# Shaping a nanobody against a streptococcal DUF5659 protein

A tyrosine near the end of the target's last helix offers a binder both an aromatic face and a hydroxyl group. The target is a DUF5659 domain-containing protein from Streptococcus, and the binder is a nanobody. Every structure and binding outcome here is computed rather than measured.

Target sequence: MTKEELLAFLESNRSKLKYYTVYLNQKALEQFAIGYFLDSKSNKFLVYEVTERQSLIEIAFFKNEEEAIEEVYDIVKYRCRI

Starting nanobody: QVQLVESGGGSAQPGGSLRLSCAVSGSISRIYALGWFRQAPGKQRELVARIFVGSGRTNYADSVKGRFTISRDNGWNTVYLQSNSLKPEDSAVYYCNVIIELRDSGDIPQYWGQGTQVTVSS

The two are predicted to dock like this:
Amino acid sequence: MTKEELLAFLESNRSKLKYYTVYLNQKALEQFAIGYFLDSKSNKFLVYEVTERQSLIEIAFFKNEEEAIEEVYDIVKYRCRI
Amino acid sequence: QVQLVESGGGSAQPGGSLRLSCAVSGSISRIYALGWFRQAPGKQRELVARIFVGSGRTNYADSVKGRFTISRDNGWNTVYLQSNSLKPEDSAVYYCNVIIELRDSGDIPQYWGQGTQVTVSS
Repeated sequence: MTKEELLAFLESNRSKLKYYTVYLNQKALEQFAIGYFLDSKSNKFLVYEVTERQSLIEIAFFKNEEEAIEEVYDIVKYRCRI
Repeated sequence: QVQLVESGGGSAQPGGSLRLSCAVSGSISRIYALGWFRQAPGKQRELVARIFVGSGRTNYADSVKGRFTISRDNGWNTVYLQSNSLKPEDSAVYYCNVIIELRDSGDIPQYWGQGTQVTVSS
């Protein structure tokens, strides 16, 4: 899945995203953020979610950005019941 | 309210196997994901394996792919890590991790076990 495909999916489903905000290649500590970013320590893409208390949860690591994008897509579908 | 009890750690020879188990109990609304992390002395904690309840999808660290398998019982009360072809580099404290989804808020708190030592002789 490309970044553009994920953005199109998010735009088409905006009303279903509830209180989740999705960040592409960006680390954010906002409550209920879902995203990925390039982790400088591992040199891998870290997929994450942020708790209500603004704690970052490490979900998965991927070598390729497209793999991380696919994981974010799956998390959004699951959490938003799409 | 959530308790995690690990077992199955210990010593192994190179090329050997260990099966780690983690029993999850307490006031559990909905398990979102289960996982195993490890930390060797002087190193950062790393994700070893994770399994998602909804999709059944798994994710593994590159260093363990093909050697380690995460699994669970049908009730999601126990998560396992079958650790085959062990290497001295696998020596670490292994931690069980659970992520719970709270129905009311949609929050995803995580909980950790106390850890179990795995030592692979060099």

Numbering is sequential along each chain, not by an antibody scheme. Mutations are always in the nanobody, and each mutant is built on and compared with the template, the best design so far.

## 1. N59S+D107Y

Q: Does N59S+D107Y favour or disfavour binding?

A: It is predicted to disfavour binding strongly. In the template, CDR2's Asn59 rests on target Ala60, and CDR3's Asp107 hydrogen-bonds to the backbone of target Glu52 despite their like charges. The mutant has no reliable docked model, and neither mutation can be blamed alone.

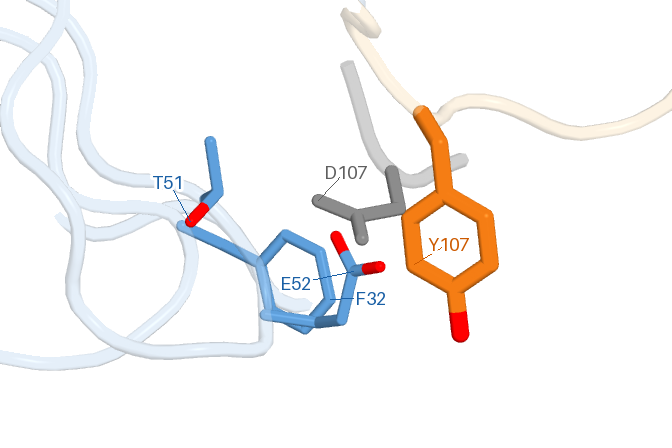
D107Y near target Phe32, Thr51 and Glu52, with the old side chain gray, the new one orange and target residues blue. Only one of the repeated predictions is pictured each time, with dashes for its possible hydrogen bonds; the text counts only contacts that most of the models share.

## 2. Y32F

Q: In which direction does Y32F push binding?

A: Sharply downward, by prediction. Tyr32 in CDR1 lies against target Glu49, Tyr78 and Arg79 and hydrogen-bonds to Glu49. Phenylalanine lacks only the hydroxyl, yet the mutant cannot be placed confidently, suggesting that this bond anchors the interface.

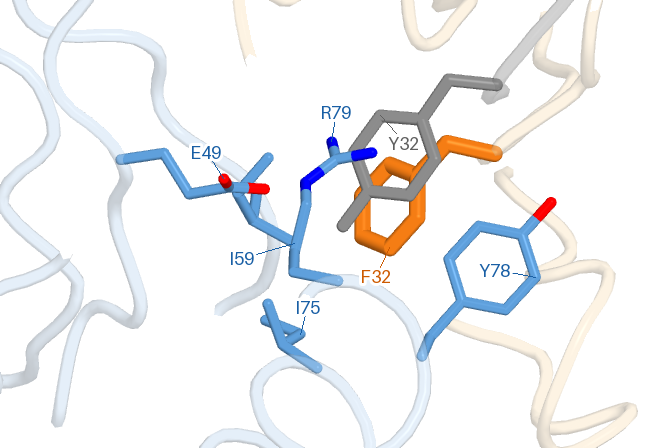
Y32F with target Glu49, Ile59, Ile75, Tyr78 and Arg79.

## 3. E101G+S105K

Q: How does E101G+S105K compare with the template?

A: It is predicted to bind worse. In CDR3, glycine gives up Glu101's salt bridges to target Arg79 and Arg81. Lys105 keeps serine's backbone hydrogen bond to target Tyr19 and adds packing on Tyr19 and Phe32. The nanobody shifts, and its Tyr32 bonds to target Glu71 instead of Glu49. The two mutations' effects cannot be separated.

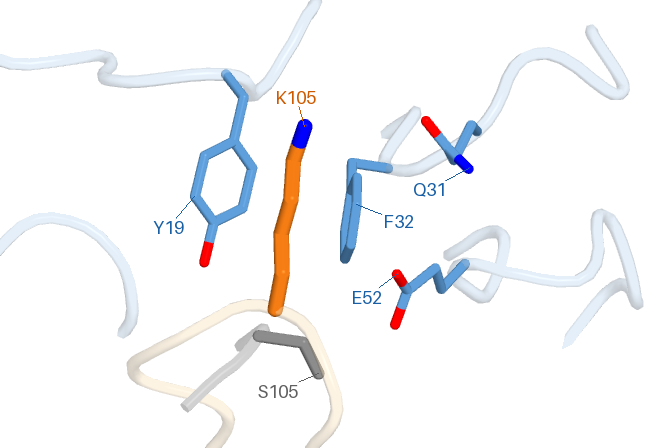
S105K with target Tyr19, Gln31, Phe32 and Glu52.

## 4. S105Y

Q: Does S105Y make a better or a worse binder?

A: A much worse one, in the prediction. Ser105 bonds to target Tyr19 through its backbone, which tyrosine could also do, but no dependable pose emerges. The ring may be hard to accommodate.

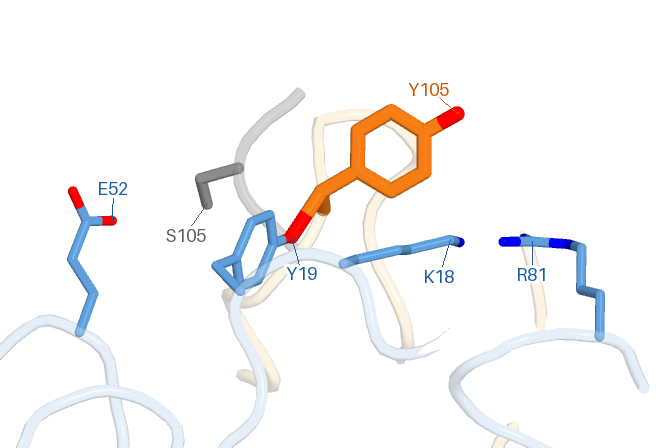
S105Y with target Lys18, Tyr19, Glu52 and Arg81.

## 5. S105M

Q: Does S105M hold the target more firmly?

A: No, far less firmly, as modelled. Flexible methionine also leaves the docking uncertain. Since the long Lys105 keeps the bond to target Tyr19 in mutant 3, size alone is a doubtful explanation, and the contacts offer no other.

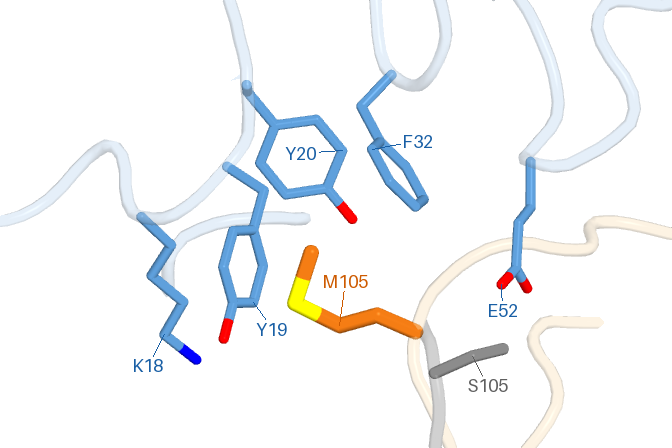
S105M with target Lys18, Tyr19, Tyr20, Phe32 and Glu52.

## 6. I108V

Q: Is the I108V mutant a better binder than the template?

A: No, it is predicted to be far poorer. Ile108 in CDR3 nestles against target Glu49 and Ile57. Valine is just one carbon smaller, yet gives no convincing pose, so isoleucine's reach may matter.

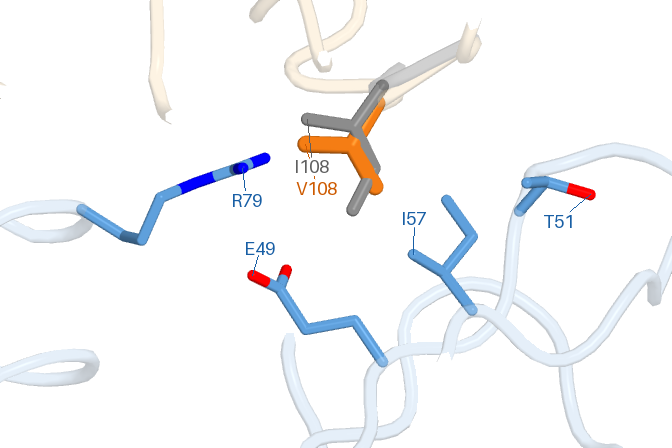
I108V with target Glu49, Thr51, Ile57 and Arg79.

## 7. R30L+G106P

Q: Does R30L+G106P favour or disfavour binding?

A: It is predicted to favour binding, and becomes the template. In CDR1, Leu30 loses arginine's hydrogen bond to target Tyr78 but removes a positive charge near target Arg81. In CDR3, Pro106 keeps glycine's backbone bond to target Arg79 and adds packing against Tyr19, Tyr20 and Phe32, aromatic partners that suit its ring.

Nanobody Glu101 now bonds to target Tyr78 and loses its bridge to Arg81, while the Ser105 bond to target Tyr19 disappears. Either mutation, or both, could account for the gain.

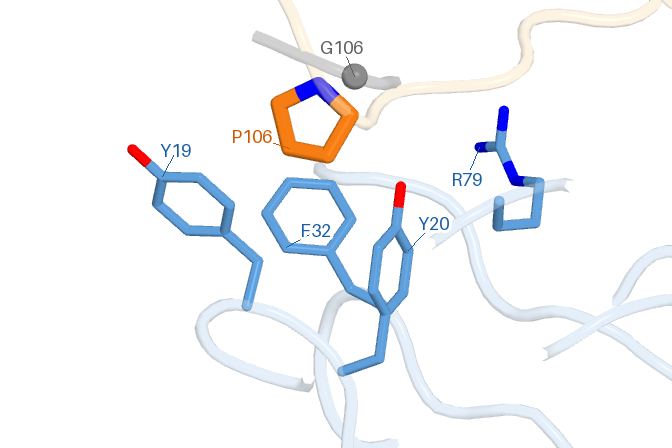
G106P with target Tyr19, Tyr20, Phe32 and Arg79.

## 8. E101N

Q: Which way does E101N move binding?

A: Steeply downward, in the model. Glu101 hydrogen-bonds to target Tyr78 and forms a salt bridge with Arg79. Shorter, neutral asparagine touches both but offers only a hydrogen bond to Arg79, and nanobody Tyr32 loses its bond to target Glu49. Charge and length probably both count.

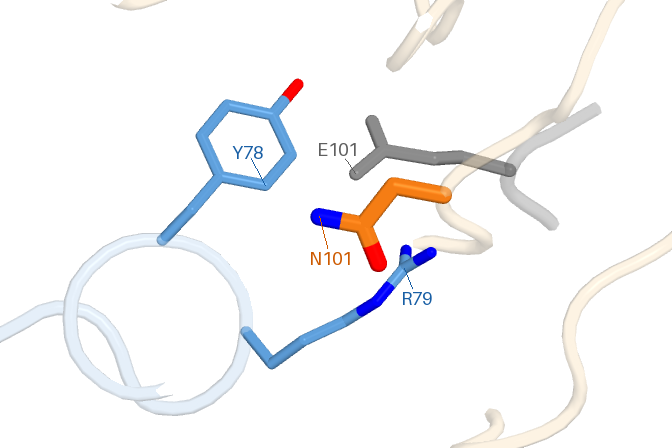
E101N with target Tyr78 and Arg79.

## 9. R57Y

Q: How does R57Y compare with the template?

A: It is expected to bind far worse. Arg57 in CDR2 only grazes target Glu71 and Asp74 in this template, yet tyrosine yields no trustworthy pose. Such light contact explains little, though a positive charge may help beside these acids.

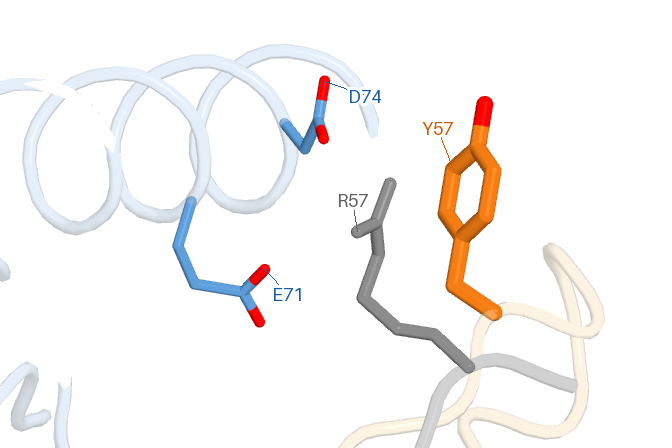
R57Y with target Glu71 and Asp74.

## 10. Y32L

Q: Does Y32L make a better or a worse binder?

A: A far worse one, by prediction. Leucine has neither the hydroxyl that bonds to target Glu49 nor the ring that meets Tyr78. As with phenylalanine, no confident docking results, again pointing to the hydroxyl.

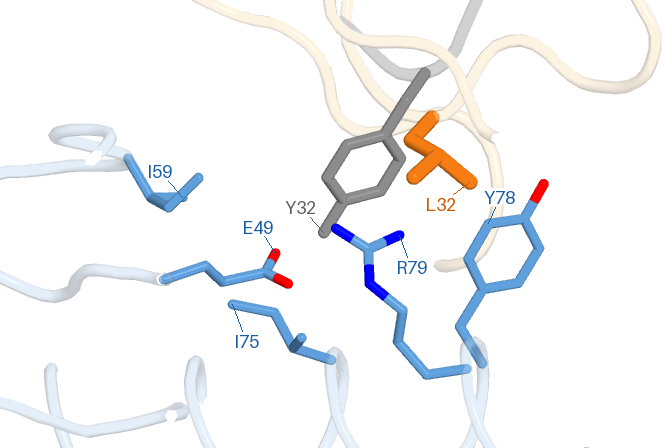
Y32L with target Glu49, Ile59, Ile75, Tyr78 and Arg79.

## 11. F52A

Q: Does F52A leave the target bound more firmly?

A: No, about as firmly, as computed, so the template stays. Phe52 in CDR2 leans on target Ile59, whereas alanine makes no lasting contact. Nanobody Tyr32 regains packing on target Glu49. The phenyl ring apparently contributes little overall.

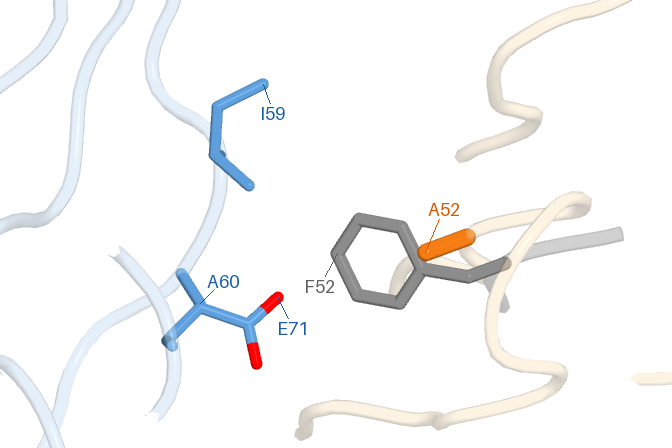
F52A with target Ile59, Ala60 and Glu71.

## 12. Q110V

Q: Is the Q110V mutant the better binder?

A: No, they are predicted to be on par, and the mutation is not kept. Glutamine and valine at this CDR3 position both touch target Ile57, suggesting that the contact needs no amide.

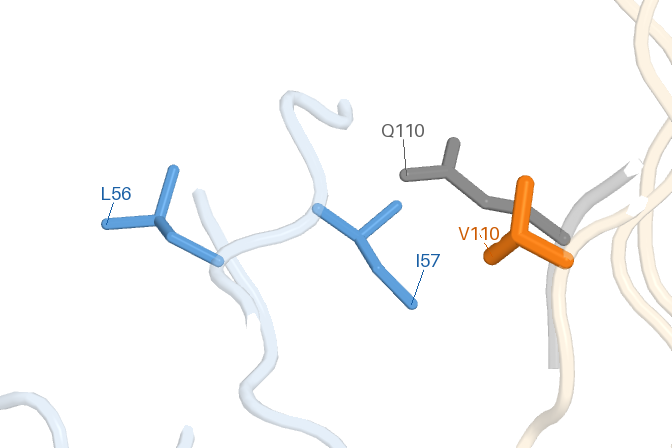
Q110V with target Leu56 and Ile57.

## 13. I108S

Q: Does I108S favour or disfavour binding?

A: It disfavours binding in the prediction. Serine trades isoleucine's packing on target Glu49, Ile57 and Arg79 for a hydrogen bond to Arg79, and nanobody Glu101 loses its salt bridge to that arginine. As with valine, lost bulk is a plausible cause, though the contacts do not explain valine's larger drop on the earlier template.

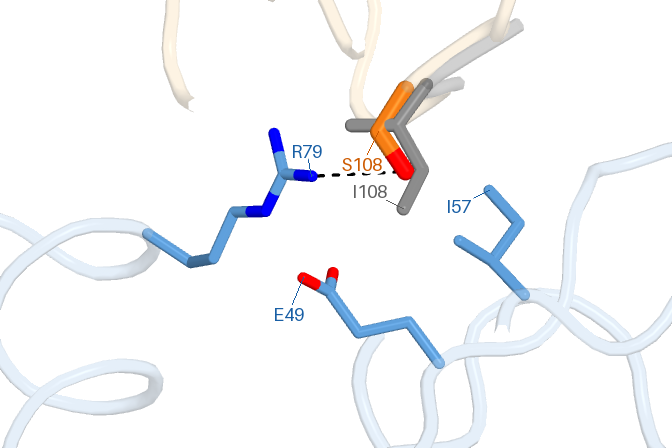
I108S with target Glu49, Ile57 and Arg79.

## 14. G54A

Q: In which direction does G54A push binding?

A: Upward, by prediction, and this mutant becomes the template. Gly54 in CDR2 has no steady partner, while alanine's methyl group reaches target Tyr78. Nanobody Tyr32 also packs on target Glu49 again. A small nonpolar group probably fills empty space beside the ring.

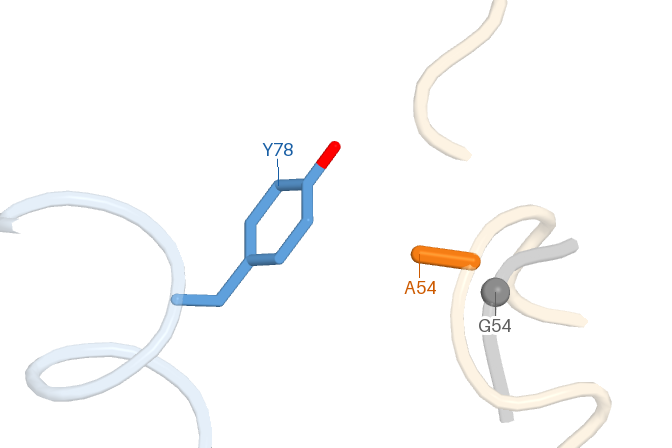
G54A with target Tyr78.

## 15. E101F

Q: How does E101F compare with the template?

A: It is predicted to bind much worse. Phenylalanine packs widely, on target Glu49, Ile75, Tyr78 and Arg79, but forfeits glutamate's hydrogen bond and salt bridge. Nanobody Tyr32 switches from target Glu49 to Glu71. Every mutant that replaces Glu101 loses the Tyr32 bond to Glu49, so the glutamate may help hold that arrangement together.

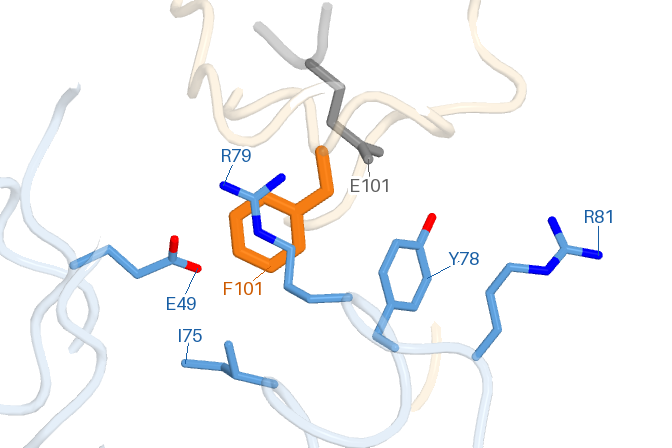
E101F with target Glu49, Ile75, Tyr78, Arg79 and Arg81.

## 16. F52L

Q: Does F52L make a better or a worse binder?

A: A better one, as modelled, and it is kept. Phenylalanine touches only target Ile59, but leucine also reaches Ala60 and Glu71. Its CDR2 neighbours gain contacts too: Val53 with target Tyr78, Ala54 with Ile75, and Ser55 through a hydrogen bond to Glu71. Nanobody Arg50 loses some packing on target Ile59. Leucine may let the loop settle closer than phenylalanine does, while supplying contacts that alanine cannot.

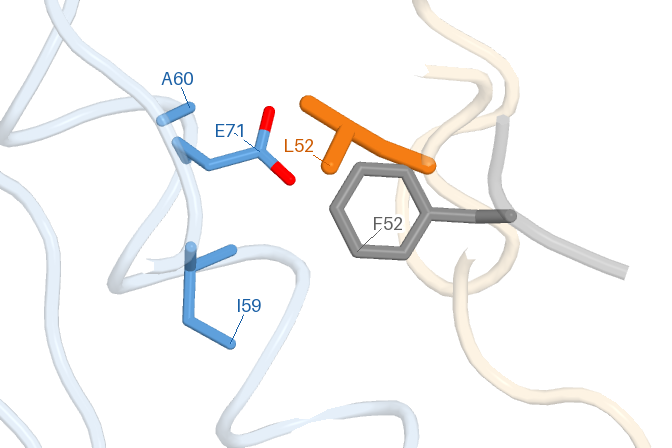
F52L with target Ile59, Ala60 and Glu71.

## What this target wants from a binder

The best design carries R30L+F52L+G54A+G106P. It is predicted to bind far better than the starting nanobody, with a confidently modelled interface.

Final nanobody: QVQLVESGGGSAQPGGSLRLSCAVSGSISLIYALGWFRQAPGKQRELVARILVASGRTNYADSVKGRFTISRDNGWNTVYLQSNSLKPEDSAVYYCNVIIELRDSPDIPQYWGQGTQVTVSS

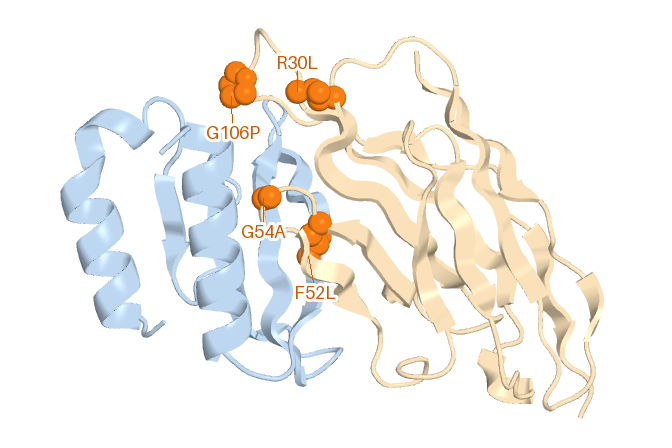
The final complex, with the target pale blue, the nanobody pale orange and side chains that differ from the start as orange spheres.

Around target Glu49, Tyr78 and Arg79, the predictions favour nanobody Tyr32 with its hydroxyl and Glu101 with its carboxylate, although the final model retains Glu101's bond to Tyr78 without the salt bridge. Beside them, they favour a full-sized Ile108 against target Glu49 and Ile57.

In CDR2, they favour modest nonpolar side chains, Leu52 by target Ile59 and Ala54 by Ile75 and Tyr78, along with a positive Arg57 facing target Glu71 and Asp74. Nanobody Pro106, on the target's aromatic patch, and Leu30 are supported only as a pair. Nanobody position 110 accepts glutamine or valine.

The predictions argue against removing the nanobody's Tyr32 hydroxyl, neutralising Glu101, shrinking Ile108, putting tyrosine at 57, placing tyrosine or methionine at 105, or combining N59S+D107Y. Extra packing appears to help when the existing polar anchors survive.